Antibody variants against a helix-turn-helix protein

The target is a helix-turn-helix domain-containing protein from Actinomycetes: MVTTTSDGQKPSRAQDQVWTIDAVRDLGITTDIETAGAILGIGRTKAYALAKTNDFPVRLLRVGRRYLVPVHAILKLLGVE

Starting antibody Fv, with heavy (HC) and light (LC) chains each numbered sequentially: VH: EVQLVESGGGLVQPGGSLRLSCAASGFTIEDKAINWVRQAPGKGLEWVSWIFPLIDKTYYADSVKGRFTISRDNAKNSLSLQMNSLRDEDTAVYYCARLGPNPGPESGYVWGQGTTVTVSS VL: DIQMTQSPSSVSASVGDRVTITCRASQGIDDALAWYQQKPGKAPKFLIYAASNLESGVPSRFSGSGSGTDFTLTISSLQPEDFATYYCLQQYDPPFTFGGGTKVEIK

Co-folded model of the target and the binder:
């Protein structure tokens, strides 16, 4: 959990959530980079560093200053299409 | 200066094995999307395998699945492709390349010079 | 898997001609398409990323366009050094797949 206890800037989604395939499917069409990272075992700081170098393992859609992650791409990487 | 250098190619009989290496310099491969791509003589480019950044998840083309194994050695800053049960159609130049799902100016598109594998009776 | 259909397979053209090469994806891939040039005995050379962005050092006679499923590489005025085979590559979803290639021959 990136800087959550002392910095508290955003309410964290349940980062201790056990990610099942069904839970990933229930995210909808897109999710944010922090959630995609949590599913893949990548912390927030590292996920943004990978995005900066175009090395994030799942395709990112850039909308303004935000990254959106297609849920289908996460499922494809996990081998469930 | 960033570089990828392949090695380990050679002549091998059908059913044999070879292990290719791809050494990186100028960057750390652990968090980079590195791939194997091959090209049979007179043919087009064929993607072979990918190991994901940071995680040890791997993807393989159907034509090599079950026979080839990609792995990463972070201490040596290198990638390997173990090729087993080789067939005539595996004859190709094998390249390693930094390719990922997020192309852009910072992606550092780098290809090695290739190493040649010849599978011949 | 995403299939890339590249056409034509070859073209014979004169210096100064406009050459157009197309790739069609079997599903939408947004702008996740790259173009490569390859000369015999050499590794592929990167030309264009994200459908339309020219890599540094690539001559301005090369341009790319398209999004979704239909993509085009254009050489506005063919030069002798442009004799090569050209490939598109989708980088939308693994396995990343190449088009079949277009061999450009100078008359």
């Amino acid at each position: 959990m990136v800087t959550t206890t002392s910095d508290g800037q955003k309410p964290s989604r349940a980062q201790d959530q056990v990610w099942t395939i069904d839970a990933v499917r229930d995210l909808g069409i897109t999710t944010d980079i922090e959630t995609a990272g949590a599913i893949l075992g990548i912390g927030r700081t590292k996920a943004y560093a990978l995005a900066k170098t175009n090395d994030f393992p799942v395709r990112l859609l850039r909308v303004g200053r935000r990254y959106l992650v297609p849920v289908h791409a996460i499922l494809k990487l996990l081998g469930v299409e | 200066e960033v570089q990828l250098v392949e090695s380990g190619g050679g002549l091998v009989q059908p059913g044999g094995s070879l292990r290719l290496s791809c050494a990186a310099s100028g960057f750390t491969i652990e968090d980079k999307a590195i791939n194997w791509v091959r090209q049979a003589p007179g043919k087009g480019l064929e993607w072979v395998s990918w190991i994901f950044p940071l995680i040890d998840k791997t993807y393989y083309a159907d034509s090599v699945k079950g026979r080839f194994t990609i792995s990463r050695d972070n201490a040596k800053n290198s990638l390997s492709l173990q090729m087993n049960s080789l067939r005539d159609e595996d004859t190709a130049v094998y390249y390693c390349a930094r390719l990922g799902p997020n192309p852009g100016p910072e992606s550092g598109y780098v290809w090695g010079q290739g190493t040649t594998v010849t599978v011949s009776s | 898997d995403i299939q890339m259909t590249q056409s034509p397979s070859s073209v014979s053209a004169s210096v100064g001609d406009r050459v157009t090469i197309t790739c069609r994806a079997s599903q939408g891939i947004d702008d996740a398409l790259a173009w490569y040039q390859q000369k015999p005995g050499k590794a592929p050379k990167f030309l264009i990323y994200a459908a339309s962005n020219l890599e540094s050092g690539v001559p301005s006679r090369f341009s790319g366009s398209g999004s979704g499923t239909d993509f085009t590489l254009t050489i506005s005025s063919l030069q002798p050094e442009d004799f090569a085979t050209y490939y598109c590559l989708q980088q939308y979803d693994p396995p990343f797949t190449f088009g079949g290639g277009t061999k450009v021959e100078i008359k």

All structures and binding effects described here are computed predictions, not measurements.

1. Is HC Tyr109Lys good or bad for predicted binding? Good, and the variant becomes the reference, the design on which further edits build. Neither side chain at this CDR-H3 position keeps steady contact with the target, so the contacts do not explain the gain.

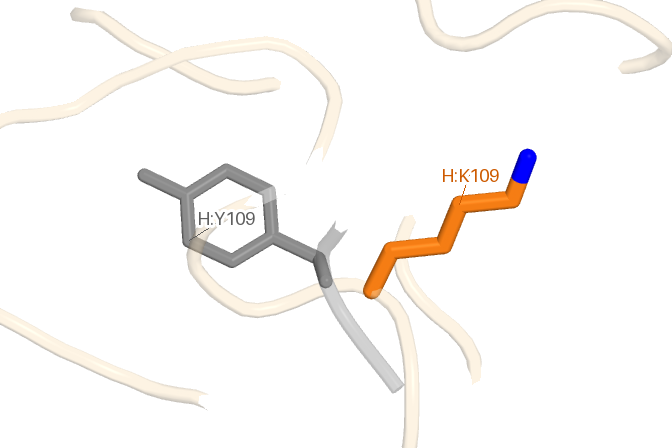
HC Tyr109Lys is shown with the old side chain gray and the new one orange; target residues, blue in close-ups, are too distant to appear here. The close-ups each come from a single predicted structure, whose polar contacts are dashed; the text follows the consensus of the predictions, so the two can differ.

2. Does HC Asn102Lys favour binding or disfavour it? It is predicted to disfavour it strongly, and the reference stands. In CDR-H3, the asparagine rests against target Asn54, Arg59 and Leu60 and hydrogen-bonds to the backbone of target Phe56, Val58 and Leu60. With lysine, the complex cannot be modelled reliably. A compact amide both donates and accepts hydrogen bonds, a role that a long, charged donor probably cannot fill.

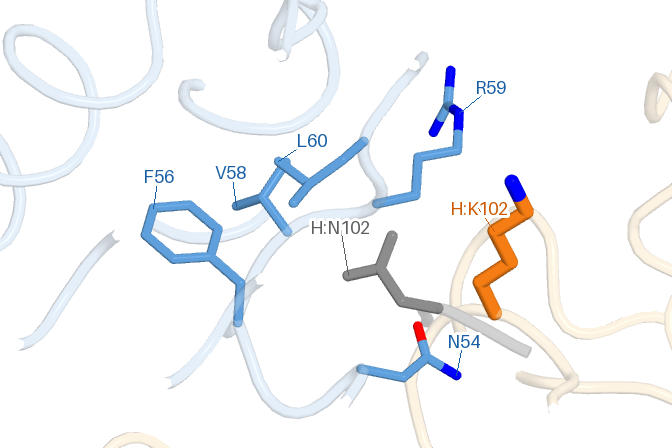
HC Asn102Lys is shown with target Asn54, Phe56, Val58, Arg59 and Leu60.

3. With HC Asn102Val, is predicted binding increased, decreased or unchanged? Decreased, so asparagine stays. Valine fits against target Asn54, Phe56 and Leu60 but forfeits the hydrogen bonds to the backbone. HC Glu106 gains contacts with target Asn54, and LC Asp93 a salt bridge to target Arg59, apparently without making up the loss.

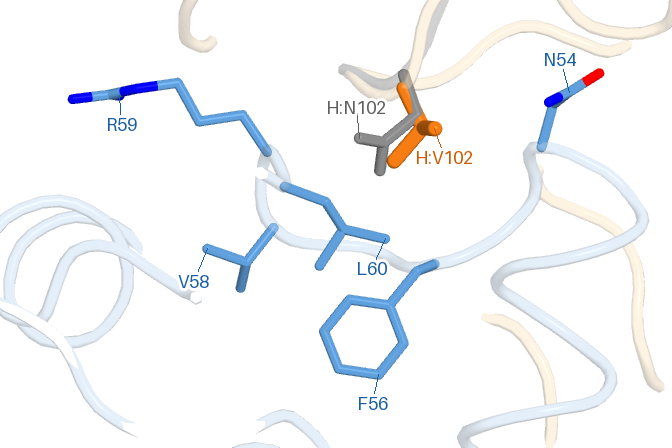
HC Asn102Val is shown with target Asn54, Phe56, Val58, Arg59 and Leu60.

4. Good or bad for binding: HC Ala33Phe? Very bad in the prediction, and the edit is dropped. This CDR-H1 alanine only grazes target Asp55, whereas phenylalanine presses against target Asp55, Phe56 and Pro57. Meanwhile HC Pro101 loses target Pro57, and LC Pro94 loses its backbone hydrogen bond to target Lys76. The ring probably wins its contacts by crowding out better ones.

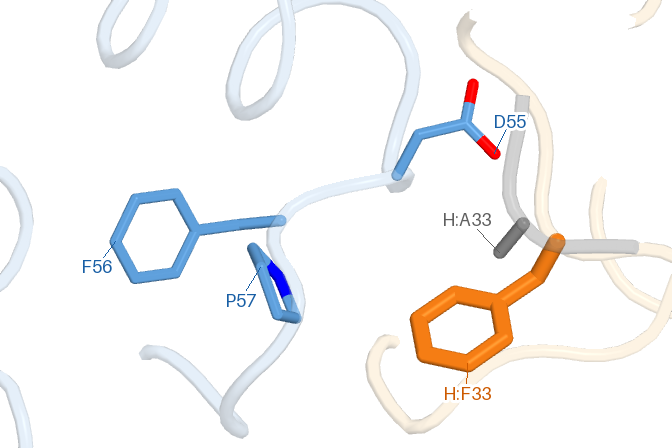
HC Ala33Phe appears beside target Asp55, Phe56 and Pro57.

5. Does HC Pro101Glu favour or disfavour modelled binding? It strongly disfavours it and is not kept. The CDR-H3 proline lies along target Pro57, Val58 and Arg59, while the glutamate variant has no dependable bound arrangement. Although a target arginine is nearby, the acid likely cannot replace a nonpolar ring that also restrains the antibody loop.

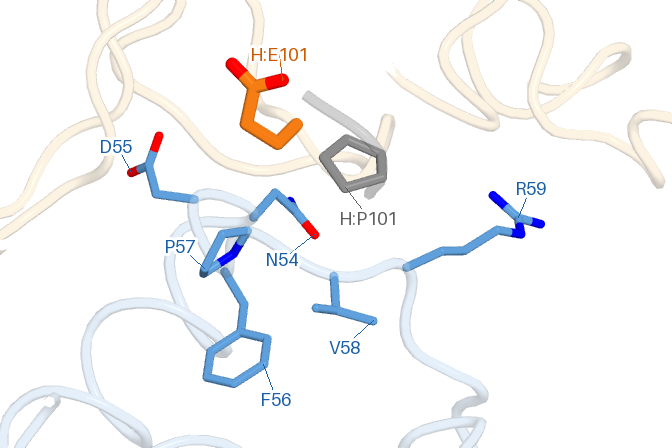
HC Pro101Glu is shown with the target stretch from Asn54 to Arg59.

6. Does HC Gly104Thr leave computed binding increased, decreased or unchanged? Decreased, and the reference holds. Threonine turns a glancing contact with target Asn54 into a closer one, so added contact does not account for the result. CDR-H3 may need the backbone freedom of glycine here.

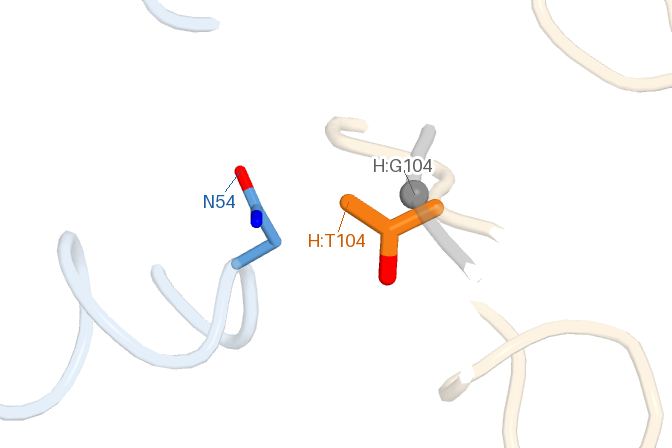
HC Gly104Thr appears beside target Asn54.

7. Is HC Lys32Asn good or bad for predicted binding? Very bad, so lysine remains. Both CDR-H1 side chains only brush target Asp55. LC Tyr92 gains a hydrogen bond to target Arg59, while LC Pro94 loses its backbone bond to target Lys76. Removing a positive charge near the aspartate may matter, but these contacts hardly explain so large a drop.

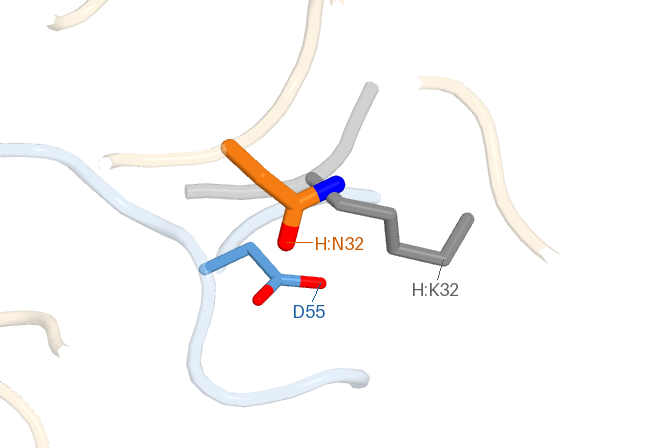
HC Lys32Asn appears beside target Asp55.

8. Does HC Pro101Leu favour binding or disfavour it? It is expected to disfavour it heavily and is set aside. Leucine merely skims target Pro57 and Arg59, where proline sits snugly. HC Ile55 picks up target Leu77, but the bond from LC Pro94 to target Lys76 goes. Hydrophobicity alone seems insufficient, which points to proline's shape and rigidity.

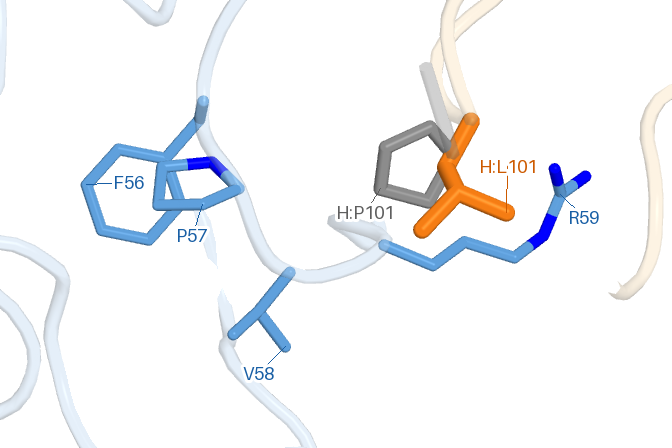
HC Pro101Leu is shown with target Phe56, Pro57, Val58 and Arg59.

9. Is predicted binding increased, decreased or unchanged by LC Pro94Leu? Increased, and the edit joins HC Tyr109Lys in the reference. This CDR-L3 position keeps its backbone hydrogen bond to target Lys76, and HC Phe52 gains contact with target Leu50. The benefit may be indirect, with a less constrained loop letting the antibody settle better.

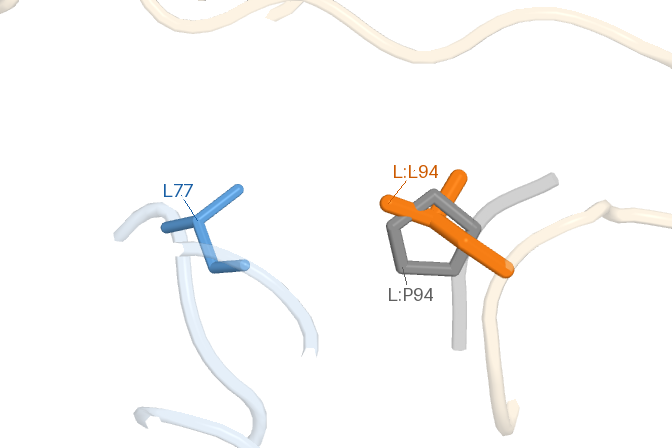
LC Pro94Leu appears beside target Leu77.

10. Good or bad for modelled binding: LC Phe96Tyr? Neither, it seems, and the reference is unchanged. Neither CDR-L3 ring touches the target steadily. HC Lys57 gains contact with target Leu78, and HC Tyr59 a hydrogen bond to the backbone of target Leu77. Losses may offset these gains: HC Asp31 and Phe52 stop packing against target Lys46 and Leu50 respectively, and LC Leu94 loses its bond to target Lys76.

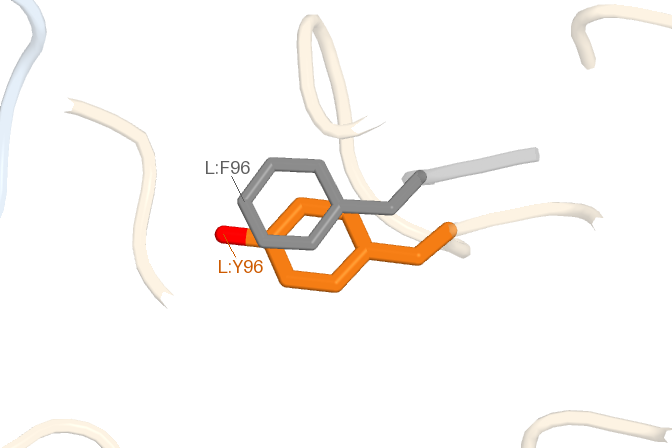
LC Phe96Tyr is shown with no target residue near enough to draw.

11. Does HC Asp31Tyr/Lys32Asp/Pro101Asp favour or disfavour predicted binding? It strongly disfavours it, and none of the edits is kept. In the reference, HC Asp31 in CDR-H1 forms a salt bridge with target Lys46, HC Lys32 meets target Asp55, and HC Pro101 covers target Pro57 to Arg59. The variant cannot be placed with confidence. Removing the salt bridge, setting acid beside acid and replacing the proline could each contribute.

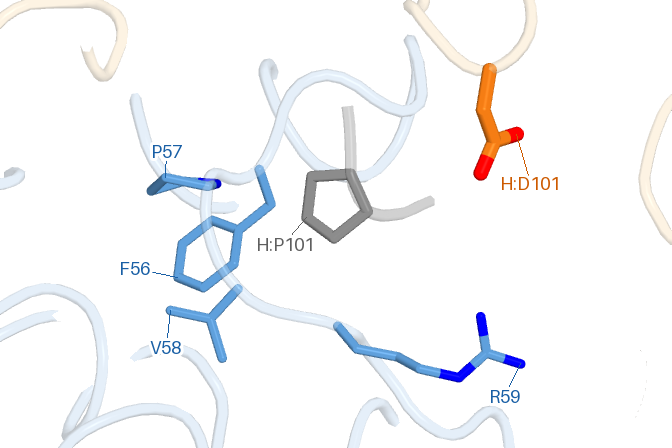
HC Pro101Asp, with the variant laid onto the reference pose, is shown beside target Phe56, Pro57, Val58 and Arg59.

12. With HC Phe52Arg, is computed binding increased, decreased or unchanged? Greatly decreased, so phenylalanine stays. The CDR-H2 ring lies against target Leu50 and Pro57, while arginine reaches target Pro57 and Leu77. HC Trp50 loses target Leu77, HC Ile55 loses target Ile42, and LC Leu94 loses its bond to target Lys76. A charged group probably suits this hydrophobic patch poorly.

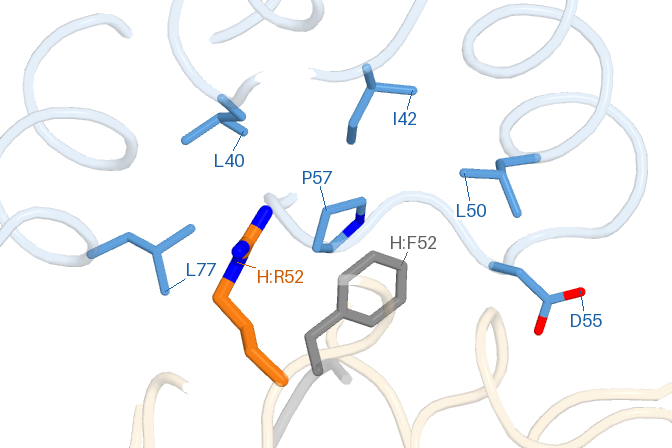
HC Phe52Arg is shown with target Leu40, Ile42, Leu50, Asp55, Pro57 and Leu77.

13. Is HC Ile55Val with LC Ala32Glu/Asp93Asn good or bad for predicted binding? Very bad, and the set is dropped. In CDR-H2, valine touches target Gly41 in place of Leu40 and Ile42. LC Glu32 in CDR-L1 gains a salt bridge to target Arg59, but LC Asn93 in CDR-L3 gives up the one to target Lys76. HC Asp31 also loses target Lys46 and Leu50. The losses seem to outweigh the gains, though no single edit can be blamed.

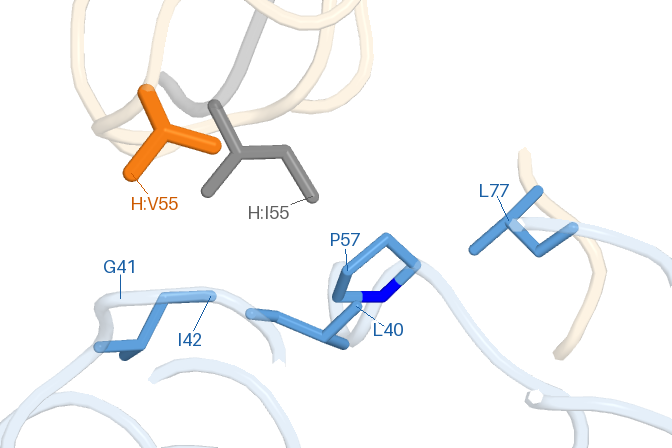
HC Ile55Val is shown with target Leu40, Gly41, Ile42, Pro57 and Leu77.

14. Does HC Pro103Leu favour binding or disfavour it? It disfavours it in the prediction, and the reference stands. This CDR-H3 proline lightly touches target Asn54 and Arg59, and leucine makes no lasting contact. HC Ala33, Phe52 and Pro53 gain contacts, but HC Asp31 loses target Leu50 and its salt bridge to target Lys46. The cost may come from this wider shift.

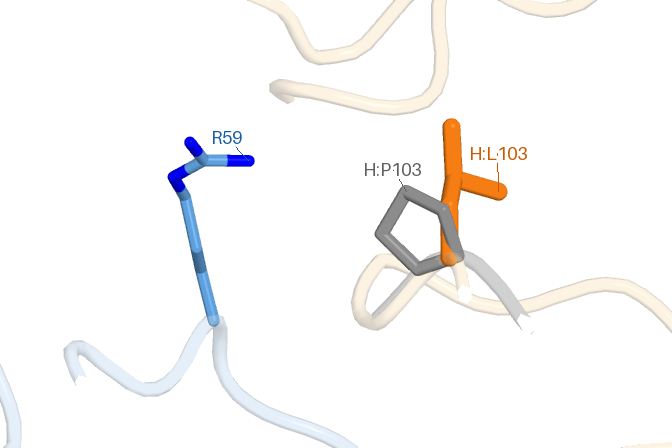
HC Pro103Leu appears beside target Arg59.

15. Is predicted binding increased, decreased or unchanged by HC Pro101Tyr? Decreased, so proline is retained. Tyrosine preserves the contacts with target Pro57, Val58 and Arg59, perhaps why it costs less than glutamate or leucine. However, HC Asn102 trades packing against target Asn54 for a backbone hydrogen bond, and HC Phe52 and LC Asp93 stop packing against target Leu50 and Lys76 respectively.

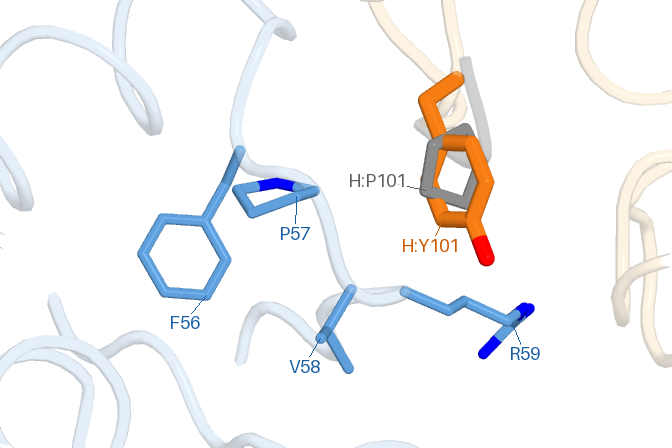
HC Pro101Tyr is shown with target Phe56, Pro57, Val58 and Arg59.

16. Good or bad for modelled binding: HC Thr58Ile/Pro103Leu with LC Phe96Tyr? Good, and all three enter the reference. HC position 58 in CDR-H2 and LC position 96 have no steady target contact before or after, and HC Leu103 only grazes target Asn54. Nearby, HC Lys57 gains packing and a hydrogen bond to the backbone at target Leu78, and HC Tyr59 bonds to the backbone of target Leu77, while some packing on target Lys46 and Leu50 is lost. Alone, HC Pro103Leu is unfavourable and LC Phe96Tyr about neutral, so the gain may come from HC Thr58Ile, which is never tried singly, or from the combination.

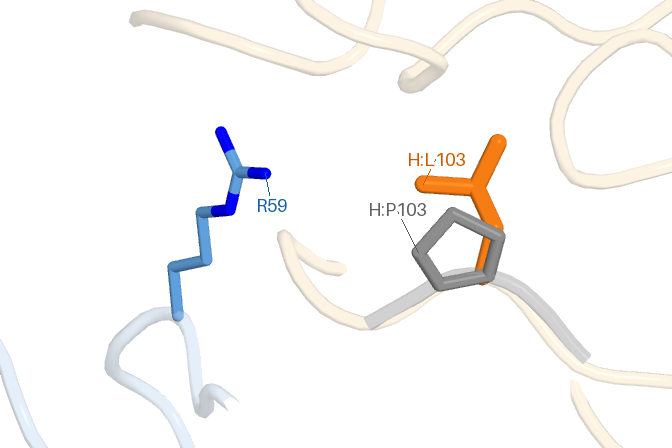
HC Pro103Leu is shown with target Arg59.

The best design overall carries HC Thr58Ile/Pro103Leu/Tyr109Lys and LC Pro94Leu/Phe96Tyr. It has a confidently modelled interface and is predicted to bind far better than the start.

Its sequence is: VH: EVQLVESGGGLVQPGGSLRLSCAASGFTIEDKAINWVRQAPGKGLEWVSWIFPLIDKIYYADSVKGRFTISRDNAKNSLSLQMNSLRDEDTAVYYCARLGPNLGPESGKVWGQGTTVTVSS VL: DIQMTQSPSSVSASVGDRVTITCRASQGIDDALAWYQQKPGKAPKFLIYAASNLESGVPSRFSGSGSGTDFTLTISSLQPEDFATYYCLQQYDLPYTFGGGTKVEIK

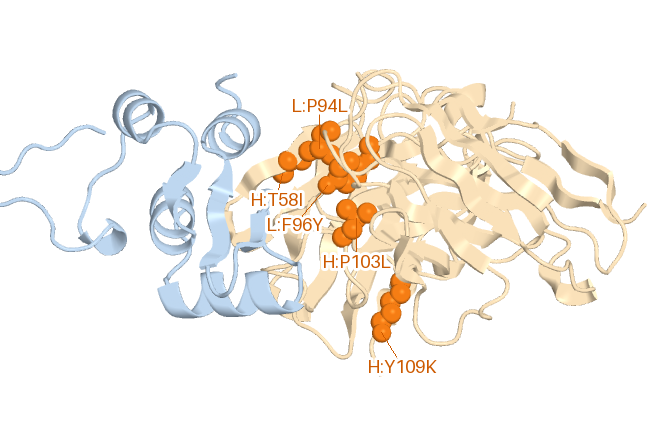
The whole final complex is shown with the target pale blue, the binder pale orange and the side chains that differ from the start as orange spheres.

What does this target want from a binder? Along the target loop from Asn54 to Leu60, the predictions favour a rigid proline at HC 101 and an asparagine at HC 102 that hydrogen-bonds to the backbone, with small residues at HC 33 and 104. For the hydrophobic surface of target Leu40, Ile42, Pro57 and Leu77, they favour an aromatic ring at HC 52, accompanied by HC Trp50 and Ile55. HC Lys57 and Tyr59 add hydrogen bonds to the target backbone from Lys76 to Leu78.

Around this core, the favoured design matches charges: HC Asp31 with target Lys46, HC Lys32 and Arg98 with target Asp55, LC Asp30 with target Arg59, and LC Asp93 with target Lys76. The predictions argue against charged residues at HC 52, 101 or 102, bulk at HC 33, and giving up the lysine at HC 32. They favour leaving the main contacts intact and varying positions whose side chains touch the target little or not at all, such as HC 109 and LC 94, although edits at lightly touching positions can also be costly.